# A nanobody against a bacterial SnoaL-like protein

The target was a bacterial protein containing a SnoaL-like domain. Its binding site combined a helical stretch, the turn between two strands and neighbouring loops. The binder was a nanobody of 125 residues, numbered sequentially rather than by an antibody scheme. All structures and binding outcomes were computed, and none was measured.

Target sequence: MYHRIVRSRVLATFAHLNSHDYRSVVDTFSPHITHRFAGDHALGGMRHSRTAAQRWYERLFRLFPDLRFFVENIVVAGLPHHTQVAVQFRVELTDPVGERYENRVAQLIRIKWGKIVHIDLYEDTSKLVRLLTMLSDCGTTEASAAPITD

Starting binder: QVQLQESGGGLVQAGGSLRLSCAASGRTSEITIVGWFRKAPGKEREFVAAIALRVDRTYYADSVKGRFAFSRDNAKNTVYLQMNSLKPEDTAVYYCVAAELPGLGGGKALFPRYWGQGTQVTVSS

Predicted starting complex, target first:
């Protein structure tokens, strides 16, 4: 069934991220993908190209080199020409003072003929901004950089 | 390249106070965070306190907030941990810890990177 194939491919994306293979993830993007992360911070804003989205993943893994992803729920709707996916997942990492950090993320994905054309990401922004502030306080200046946009 | 030397540990009765010192030497100009971890028998190492040197902001574990206070003497390249209202649960080896610029330095492990040898704190009831 089509929805099982979509679910399986979305799970494979997270497996790639857990091995830090974001290039394989970016390869599934439309060249003109819109990629948004909610909030006004270094990982926020909107990208309008696969190239800008790749730079966003590069920043993500520079900031959080031990980041891990745990998928909790996937909902798939629609047909191959217009497929909507909602993913609920948790992320874990070690913060700048050595303590465990986690956050819960909702990711909305639109797929058109097997290519991801839109990603919209939401999480506890207050928690993320506190983490980014800790990184910046400890000298990681990219944590306070302007969002990657194009 | 960074050496950390703790002092000031010892035996104290519950409710008492101790002040730990940590002197840093070597290539300290790149250090951006300094702090304390502790290890009690049968438990994992745990975060106690840290200071982000660039902005002079302190962070404390919930278990020590209000009882422990961080300070420093930049002229002596030394940080202090004032430990008040000590409890038997505070019994541990206390390690001074430090790190350089973690995000711009590539794939090196973040805080803590450098560890002192540790100083024993024992709180008797």
């Amino acid at each position: 069934m089509y929805h099982r194939i979509v679910r399986s491919r979305v799970l494979a994306t997270f497996a790639h991220l857990n091995s830090h293979d974001y290039r394989s993830v970016v390869d599934t993007f439309s060249p003109h993908i819109t990629h948004r992360f909610a909030g006004d911070h270094a990982l926020g804003g909107m990208r309008h190209s696969r190239t800008a989205a790749q730079r966003w993943y590069e920043r993500l893994f520079r900031l959080f080199p031990d980041l891990r992803f745990f998928v909790e729920n996937i909902v798939v709707a629609g047909l191959p020409h217009h497929t909507q996916v909602a993913v609920q997942f948790r992320v874990e990492l070690t913060d700048p003072v050595g303590e465990r950090y986690e956050n819960r993320v909702a990711q909305l994905i639109r797929i058109k003929w097997g290519k991801i054309v839109h990603i919209d990401l939401y999480e506890d922004t207050s928690k993320l901004v506190r983490l980014l502030t800790m990184l910046s306080d400890c000298g990681t200046t990219e944590a306070s950089a302007a969002p990657i946009t194009d | 390249q960074v050496q950390l030397q703790e002092s000031g540990g010892g035996l104290v009765q519950a409710g008492g106070s101790l002040r730990l010192s940590c002197a840093a030497s070597g290539r300290t100009s790149e250090i951006t965070i300094v702090g304390w971890f502790r290890k009690a028998p049968g438990k994992e190492r745990e975060f106690v306190a840290a200071i982000a040197l660039r902005v002079d902001r302190t962070y404390y574990a919930d278990s020590v907030k209000g009882r422990f206070a961080f300070s420093r003497d930049n002229a002596k390249n030394t940080v202090y941990l004032q430990m008040n209202s000590l409890k038997p649960e505070d019994t541990a080896v206390y390690y001074c810890v430090a790190a350089e610029l973690p995000g711009l330095g590539g794939g090196k492990a973040l805080f803590p990177r450098y560890w002192g040898q540790g100083t024993q704190v024992t709180v008797s009831s």

Initially, the binder's CDR2 loop gathered around target D137, while CDR1, CDR3 and the framework shared the turn around target V97. Each variant was compared with the parent sequence, the best design up to that point.

## Y to D at position 59, G to R at position 103

Y59 in CDR2 touched target V97 and M134 and hydrogen-bonded to D137; G103 in CDR3 had no lasting contact. Relative to the parent sequence, the pair made a poorer predicted binder. No reliable pose emerged. Aspartate may have been repelled by target D137, though the arginine could also have contributed.

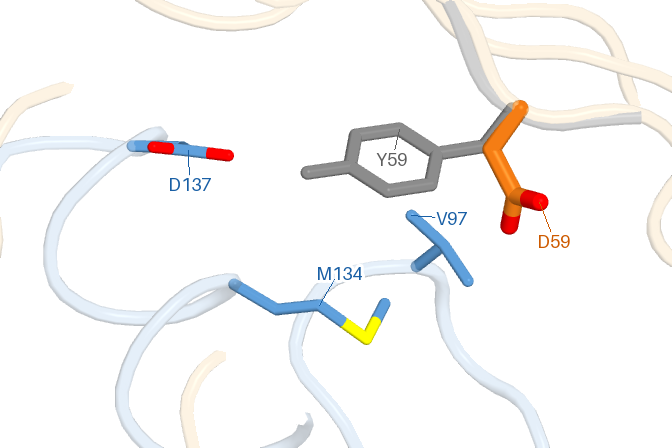
Y to D at position 59, overlaid on the parent pose near target V97, M134 and D137, with the old side chain gray, the new orange and target residues blue. These views use one predicted model apiece and draw its polar contacts as dashes; a bond that most other predictions lack is treated as absent in the text.

## R to P at position 57, F to V at position 111

R57 in CDR2 formed a salt bridge with target D137, and F111 in CDR3 lay against target P96 and V97. With both mutations, the computed verdict was impairment. The binder could not be placed confidently, perhaps because it had surrendered both a charge pair and an aromatic surface.

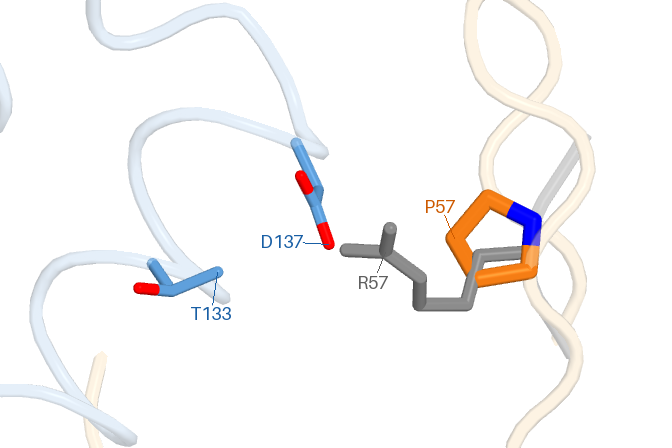
R to P at position 57, overlaid near target T133 and D137.

## E to I at position 100

E100 in CDR3 made no steady contact with the target. The isoleucine variant gained greatly in predicted affinity and became the parent sequence. I100 made no steady contact either, but the pose shifted: binder I33 reached target P96 and M134, T32 settled against target C138, and F111 left target V97. The effect was presumably indirect, perhaps through the shape of CDR3.

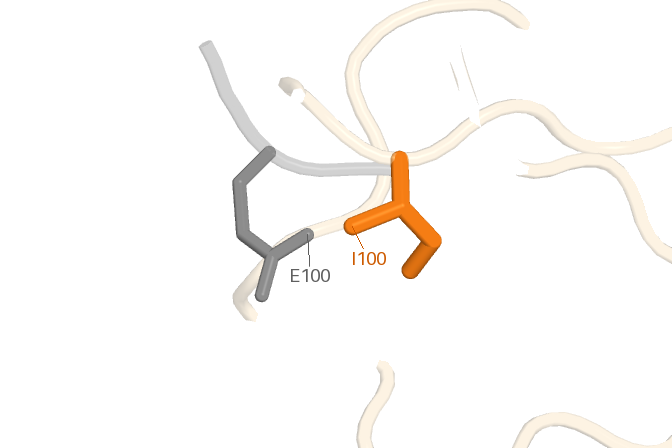
E to I at position 100, with no target residue close enough to draw.

## T to V at position 32, R to L at position 113

T32 in CDR1 touched target C138 and hydrogen-bonded to its backbone. R113 in CDR3 bonded to the target's D95 backbone and touched V97 and G98. When both were replaced, predicted affinity fell sharply. V32 kept contact with target C138 and L113 with V97, but neither side chain could hydrogen-bond. That probably loosened the fit, since binder I33, F37 and F47 also lost contacts.

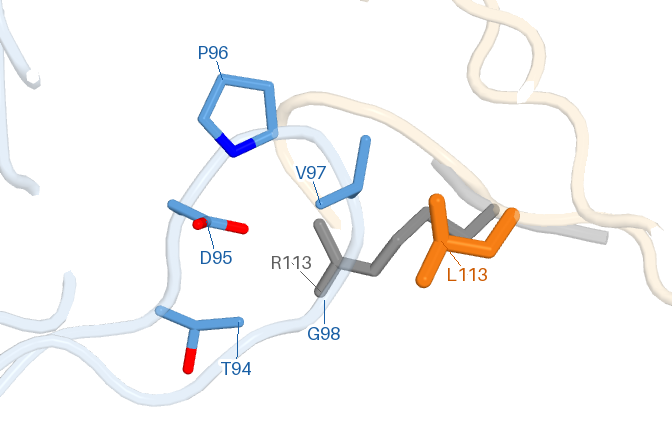
R to L at position 113, beside target T94 to G98.

## I to F at position 33, R to I at position 57

I33 in CDR1 sat among target P96, V97, M134 and C138, while R57 paired with target D137. These mutations made a far poorer predicted binder, with no dependable pose. Phenylalanine may have crowded the hollow, and isoleucine could not replace the positive charge.

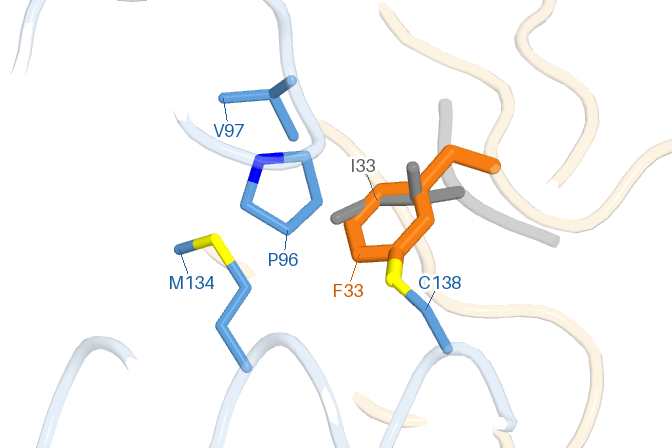
I to F at position 33, among target P96, V97, M134 and C138.

## R to Y at position 57

Here R57, the salt-bridge partner of target D137, was changed alone. The computed verdict was severe impairment, and no convincing pose remained. Tyrosine can donate a hydrogen bond but is uncharged, so this isolated mutation suggested that arginine's charge and reach mattered.

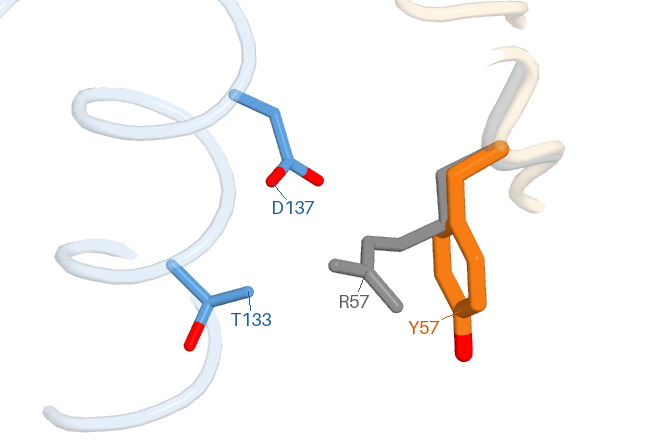
R to Y at position 57, overlaid near target T133 and D137.

## V to Y at position 55, K to W at position 108

V55 in CDR2 rested against target D137, and K108 in CDR3 grazed target P65. The variant lost much of its predicted affinity. Its placement was uncertain; either bulky ring might have obstructed the approach.

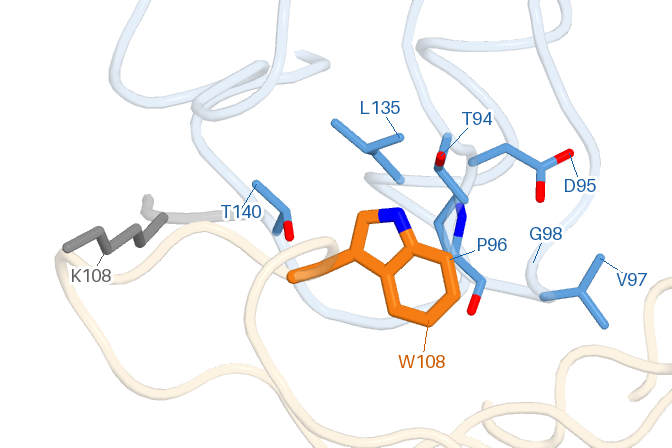
K to W at position 108, overlaid near target T94 to G98, L135 and T140.

## Y to G at position 59, G to R at position 106

Y59 touched target M134 and hydrogen-bonded to D137, while G106 in CDR3 brushed target R62. With these mutations, modelled affinity fell steeply. In a different pose, G59 only skimmed target V97 and E99, and R106 found no steady partner. Losing the tyrosine's ring and hydroxyl, or the glycine's flexibility, could have been responsible.

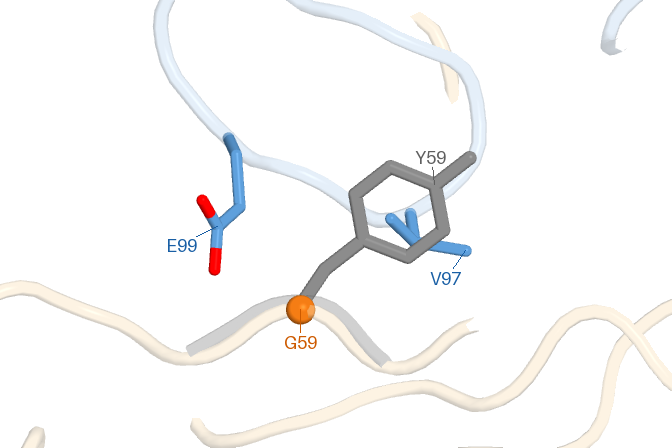
Y to G at position 59, with the parent overlaid on the new pose near target V97 and E99.

## T to Y at position 32, F to D at position 111

T32 hydrogen-bonded to the target's C138 backbone, and F111 lay against target P96 and C138. The result was a much poorer predicted binder that lacked a credible pose. Aspartate probably suited that nonpolar patch badly, and tyrosine may have been too large.

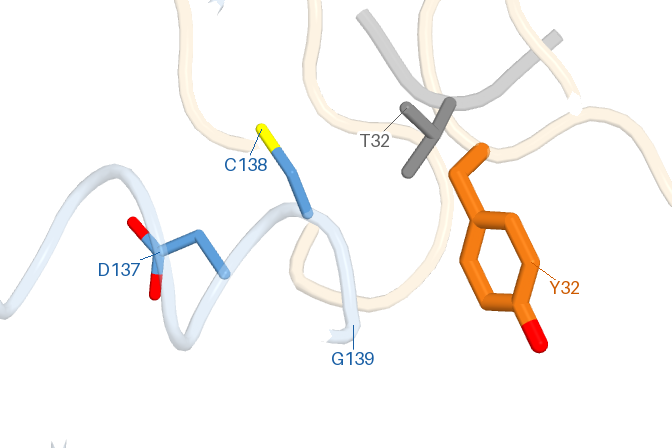
T to Y at position 32, beside target D137, C138 and G139.

## L to I at position 110, P to E at position 112

In CDR3, L110 touched target P65 and P112 had no lasting contact. The computed verdict was improvement, and both mutations were carried forward. I110 stayed against target P65, and E112 made no steady contact. Binder K108 gained target R62 and F111 gained L135, although T32 lost its hydrogen bond and R113 left target V97. Either mutation may have reseated the loop.

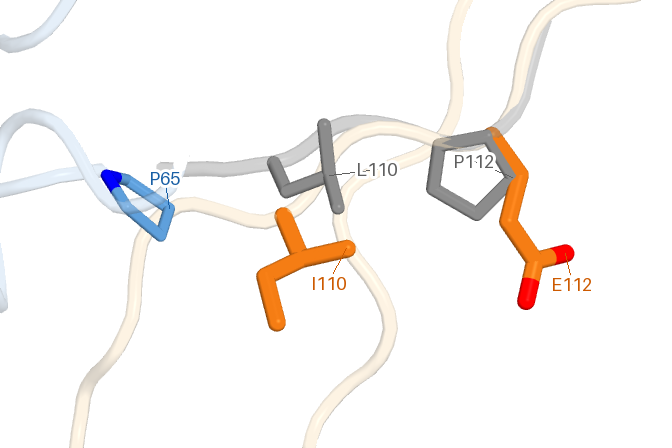
L to I at position 110 and P to E at position 112, with target P65.

## V to P at position 34, R to L at position 57

V34 in CDR1 grazed target V97; R57 now touched target T133 as well as pairing with D137. The variant lost heavily in predicted affinity. P34 had no steady contact, L57 hardly reached target D137, and binder T32, I33 and F37 each lost contacts. The missing salt bridge probably mattered, and proline may have distorted the neighbouring backbone.

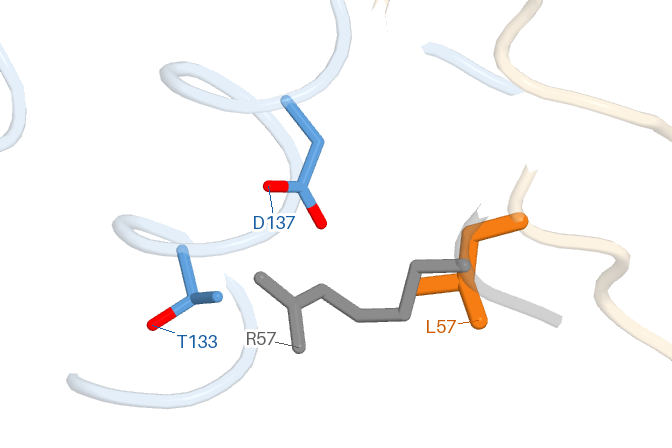
R to L at position 57, beside target T133 and D137.

## T to I at position 32, R to H at position 113

T32 touched target C138, while R113 hydrogen-bonded to the target backbone at D95 and P96 and touched G98. With both replaced, predicted affinity fell. I32 kept its contact, and H113 bonded to the target backbone at P96 and G98, but binder I33 lost target P96. The shorter histidine may have held the turn less well, though its effect was not isolated.

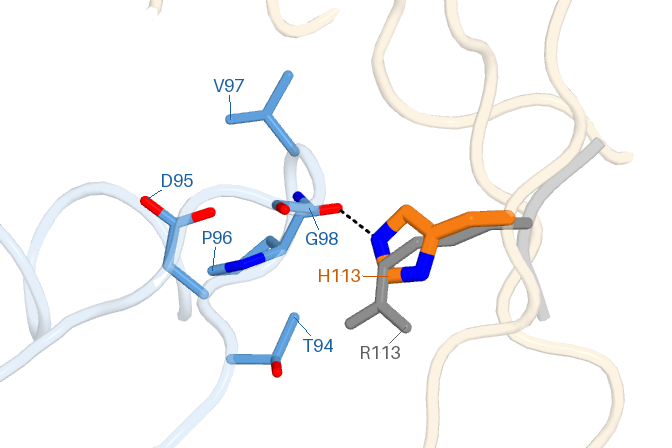
R to H at position 113, beside target T94 to G98.

## R to G at position 57, Y to E at position 59

Both R57 and Y59 held target D137, with additional contacts to T133 and M134 respectively. Replacing them made a far poorer predicted binder, with no trustworthy pose. The target's aspartate lost these polar partners and probably faced a repelling glutamate instead.

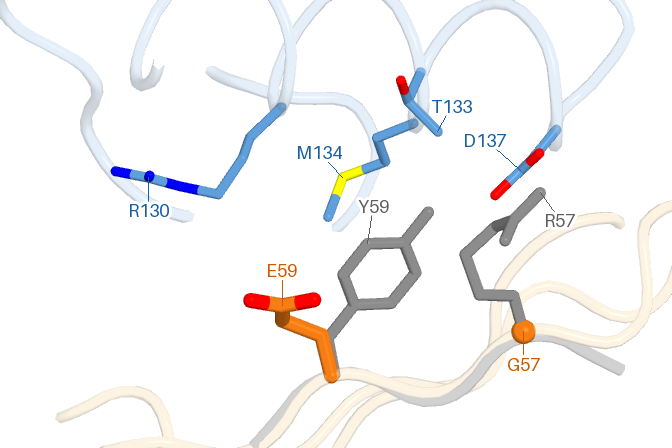
R to G at position 57 and Y to E at position 59, overlaid near target R130, T133, M134 and D137.

## P to L at position 102, L to G at position 104

Neither CDR3 residue made steady contact in the parent sequence. The computed verdict was improvement, and both mutations were retained. The new residues also lacked steady contacts, so the interface did not explain the gain; greater loop flexibility was one possibility.

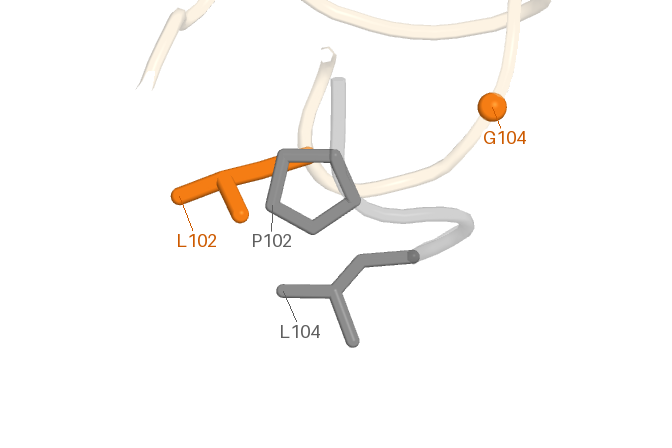
P to L at position 102 and L to G at position 104, with the parent overlaid on the new pose and no target residue nearby.

## I to A at position 33, R to P at position 57

I33 occupied the hollow between target P96, V97, M134 and C138, and R57 paired with target D137. The variant lost predicted affinity. A33 only brushed target V97 and C138, while P57 touched D137 without a salt bridge. Binder R113 regained target V97, apparently too little to offset the emptier hollow and missing charge.

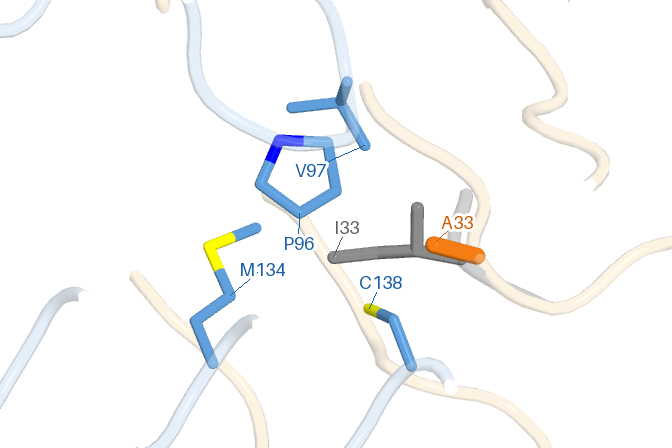
I to A at position 33, among target P96, V97, M134 and C138.

## K to D at position 108, I to V at position 110

K108 and I110 both touched target P65. With the mutations in place, predicted affinity held about level, and the parent sequence was kept. Both new residues still touched target P65, suggesting that this edge tolerated a charge reversal and a smaller side chain.

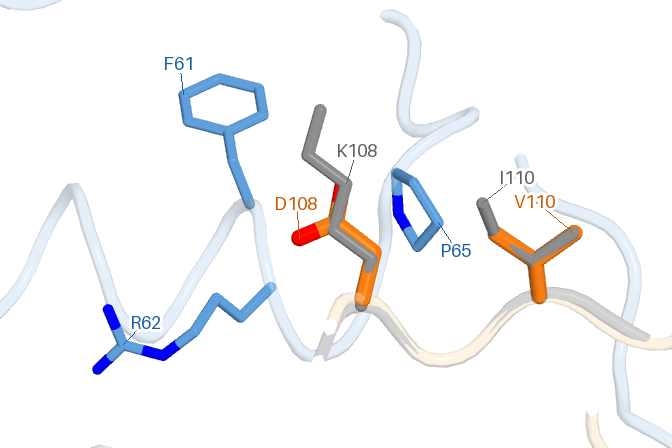
K to D at position 108 and I to V at position 110, near target F61, R62 and P65.

## A to F at position 99

A99 in CDR3 made only glancing contact with target P96. Phenylalanine made a far poorer predicted binder. It reached target V97, but binder I33, F37 and F111 lost target M134, G98 and L135 respectively. The ring probably acted as a wedge, gaining its own contact at its neighbours' expense.

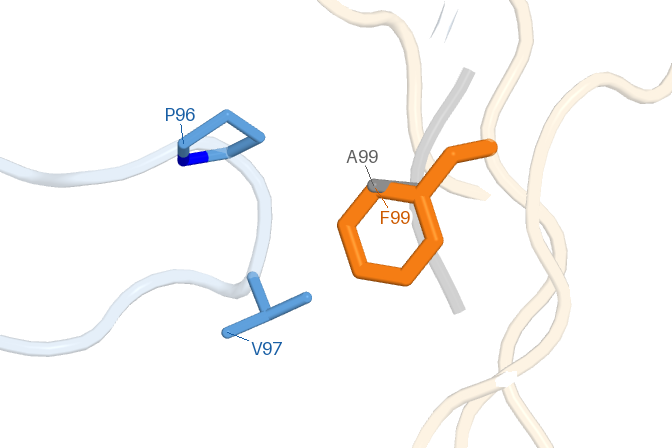
A to F at position 99, beside target P96 and V97.

## T to N at position 32, F to L at position 111

T32 touched target C138, and F111 spanned target P96, L135 and C138. The computed verdict was impairment. N32 restored a hydrogen bond to the target's C138 backbone, while L111 kept target P96 and C138 but lost L135. The bond may not have repaid the loss of the larger ring.

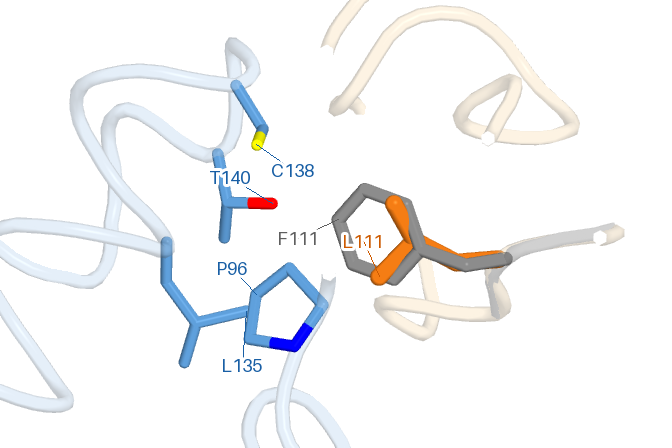
F to L at position 111, among target P96, L135, C138 and T140.

## The resulting design

The best design carried E to I at position 100, P to L at 102, L to G at 104, L to I at 110 and P to E at 112, all in CDR3. It had a confidently modelled interface and far better predicted binding than the starting binder.

Final binder: QVQLQESGGGLVQAGGSLRLSCAASGRTSEITIVGWFRKAPGKEREFVAAIALRVDRTYYADSVKGRFAFSRDNAKNTVYLQMNSLKPEDTAVYYCVAAILLGGGGGKAIFERYWGQGTQVTVSS

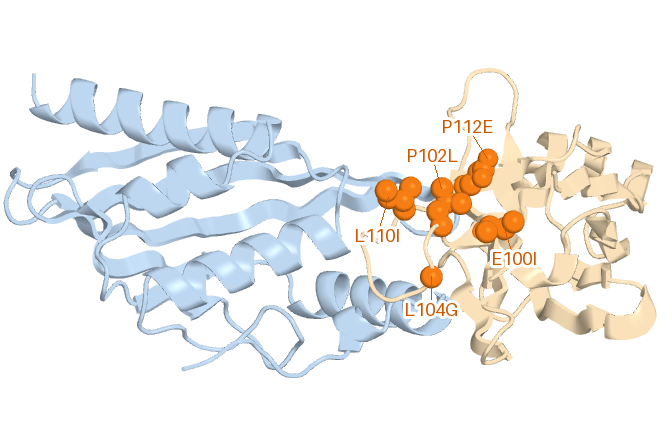
The final complex, with the target pale blue, the binder pale orange and the changed side chains as orange spheres.

## What the target asks of a binder

The predictions favored surrounding target D137 with a positive arginine at binder position 57 and a hydrogen-bonding tyrosine at 59, supported by A52, R54 and V55. For the nonpolar surface of target P96, V97, M134, L135 and C138, they favored a medium aliphatic residue at binder position 33 and phenylalanine at 111. Framework F37 and F47 covered the target's turn, and R113 supplied a long hydrogen-bond donor to its backbone. Apart from position 57, these preferences rested on contacts and paired mutations.

The predictions disfavored removing R57, adding bulk at binder position 99 and, less certainly, placing acids at 59 or 111 or large rings at 32, 33, 55 or 108. They favored keeping the core contacts while adjusting CDR3 residues that lay mostly outside the interface, most clearly with isoleucine in place of glutamate at position 100.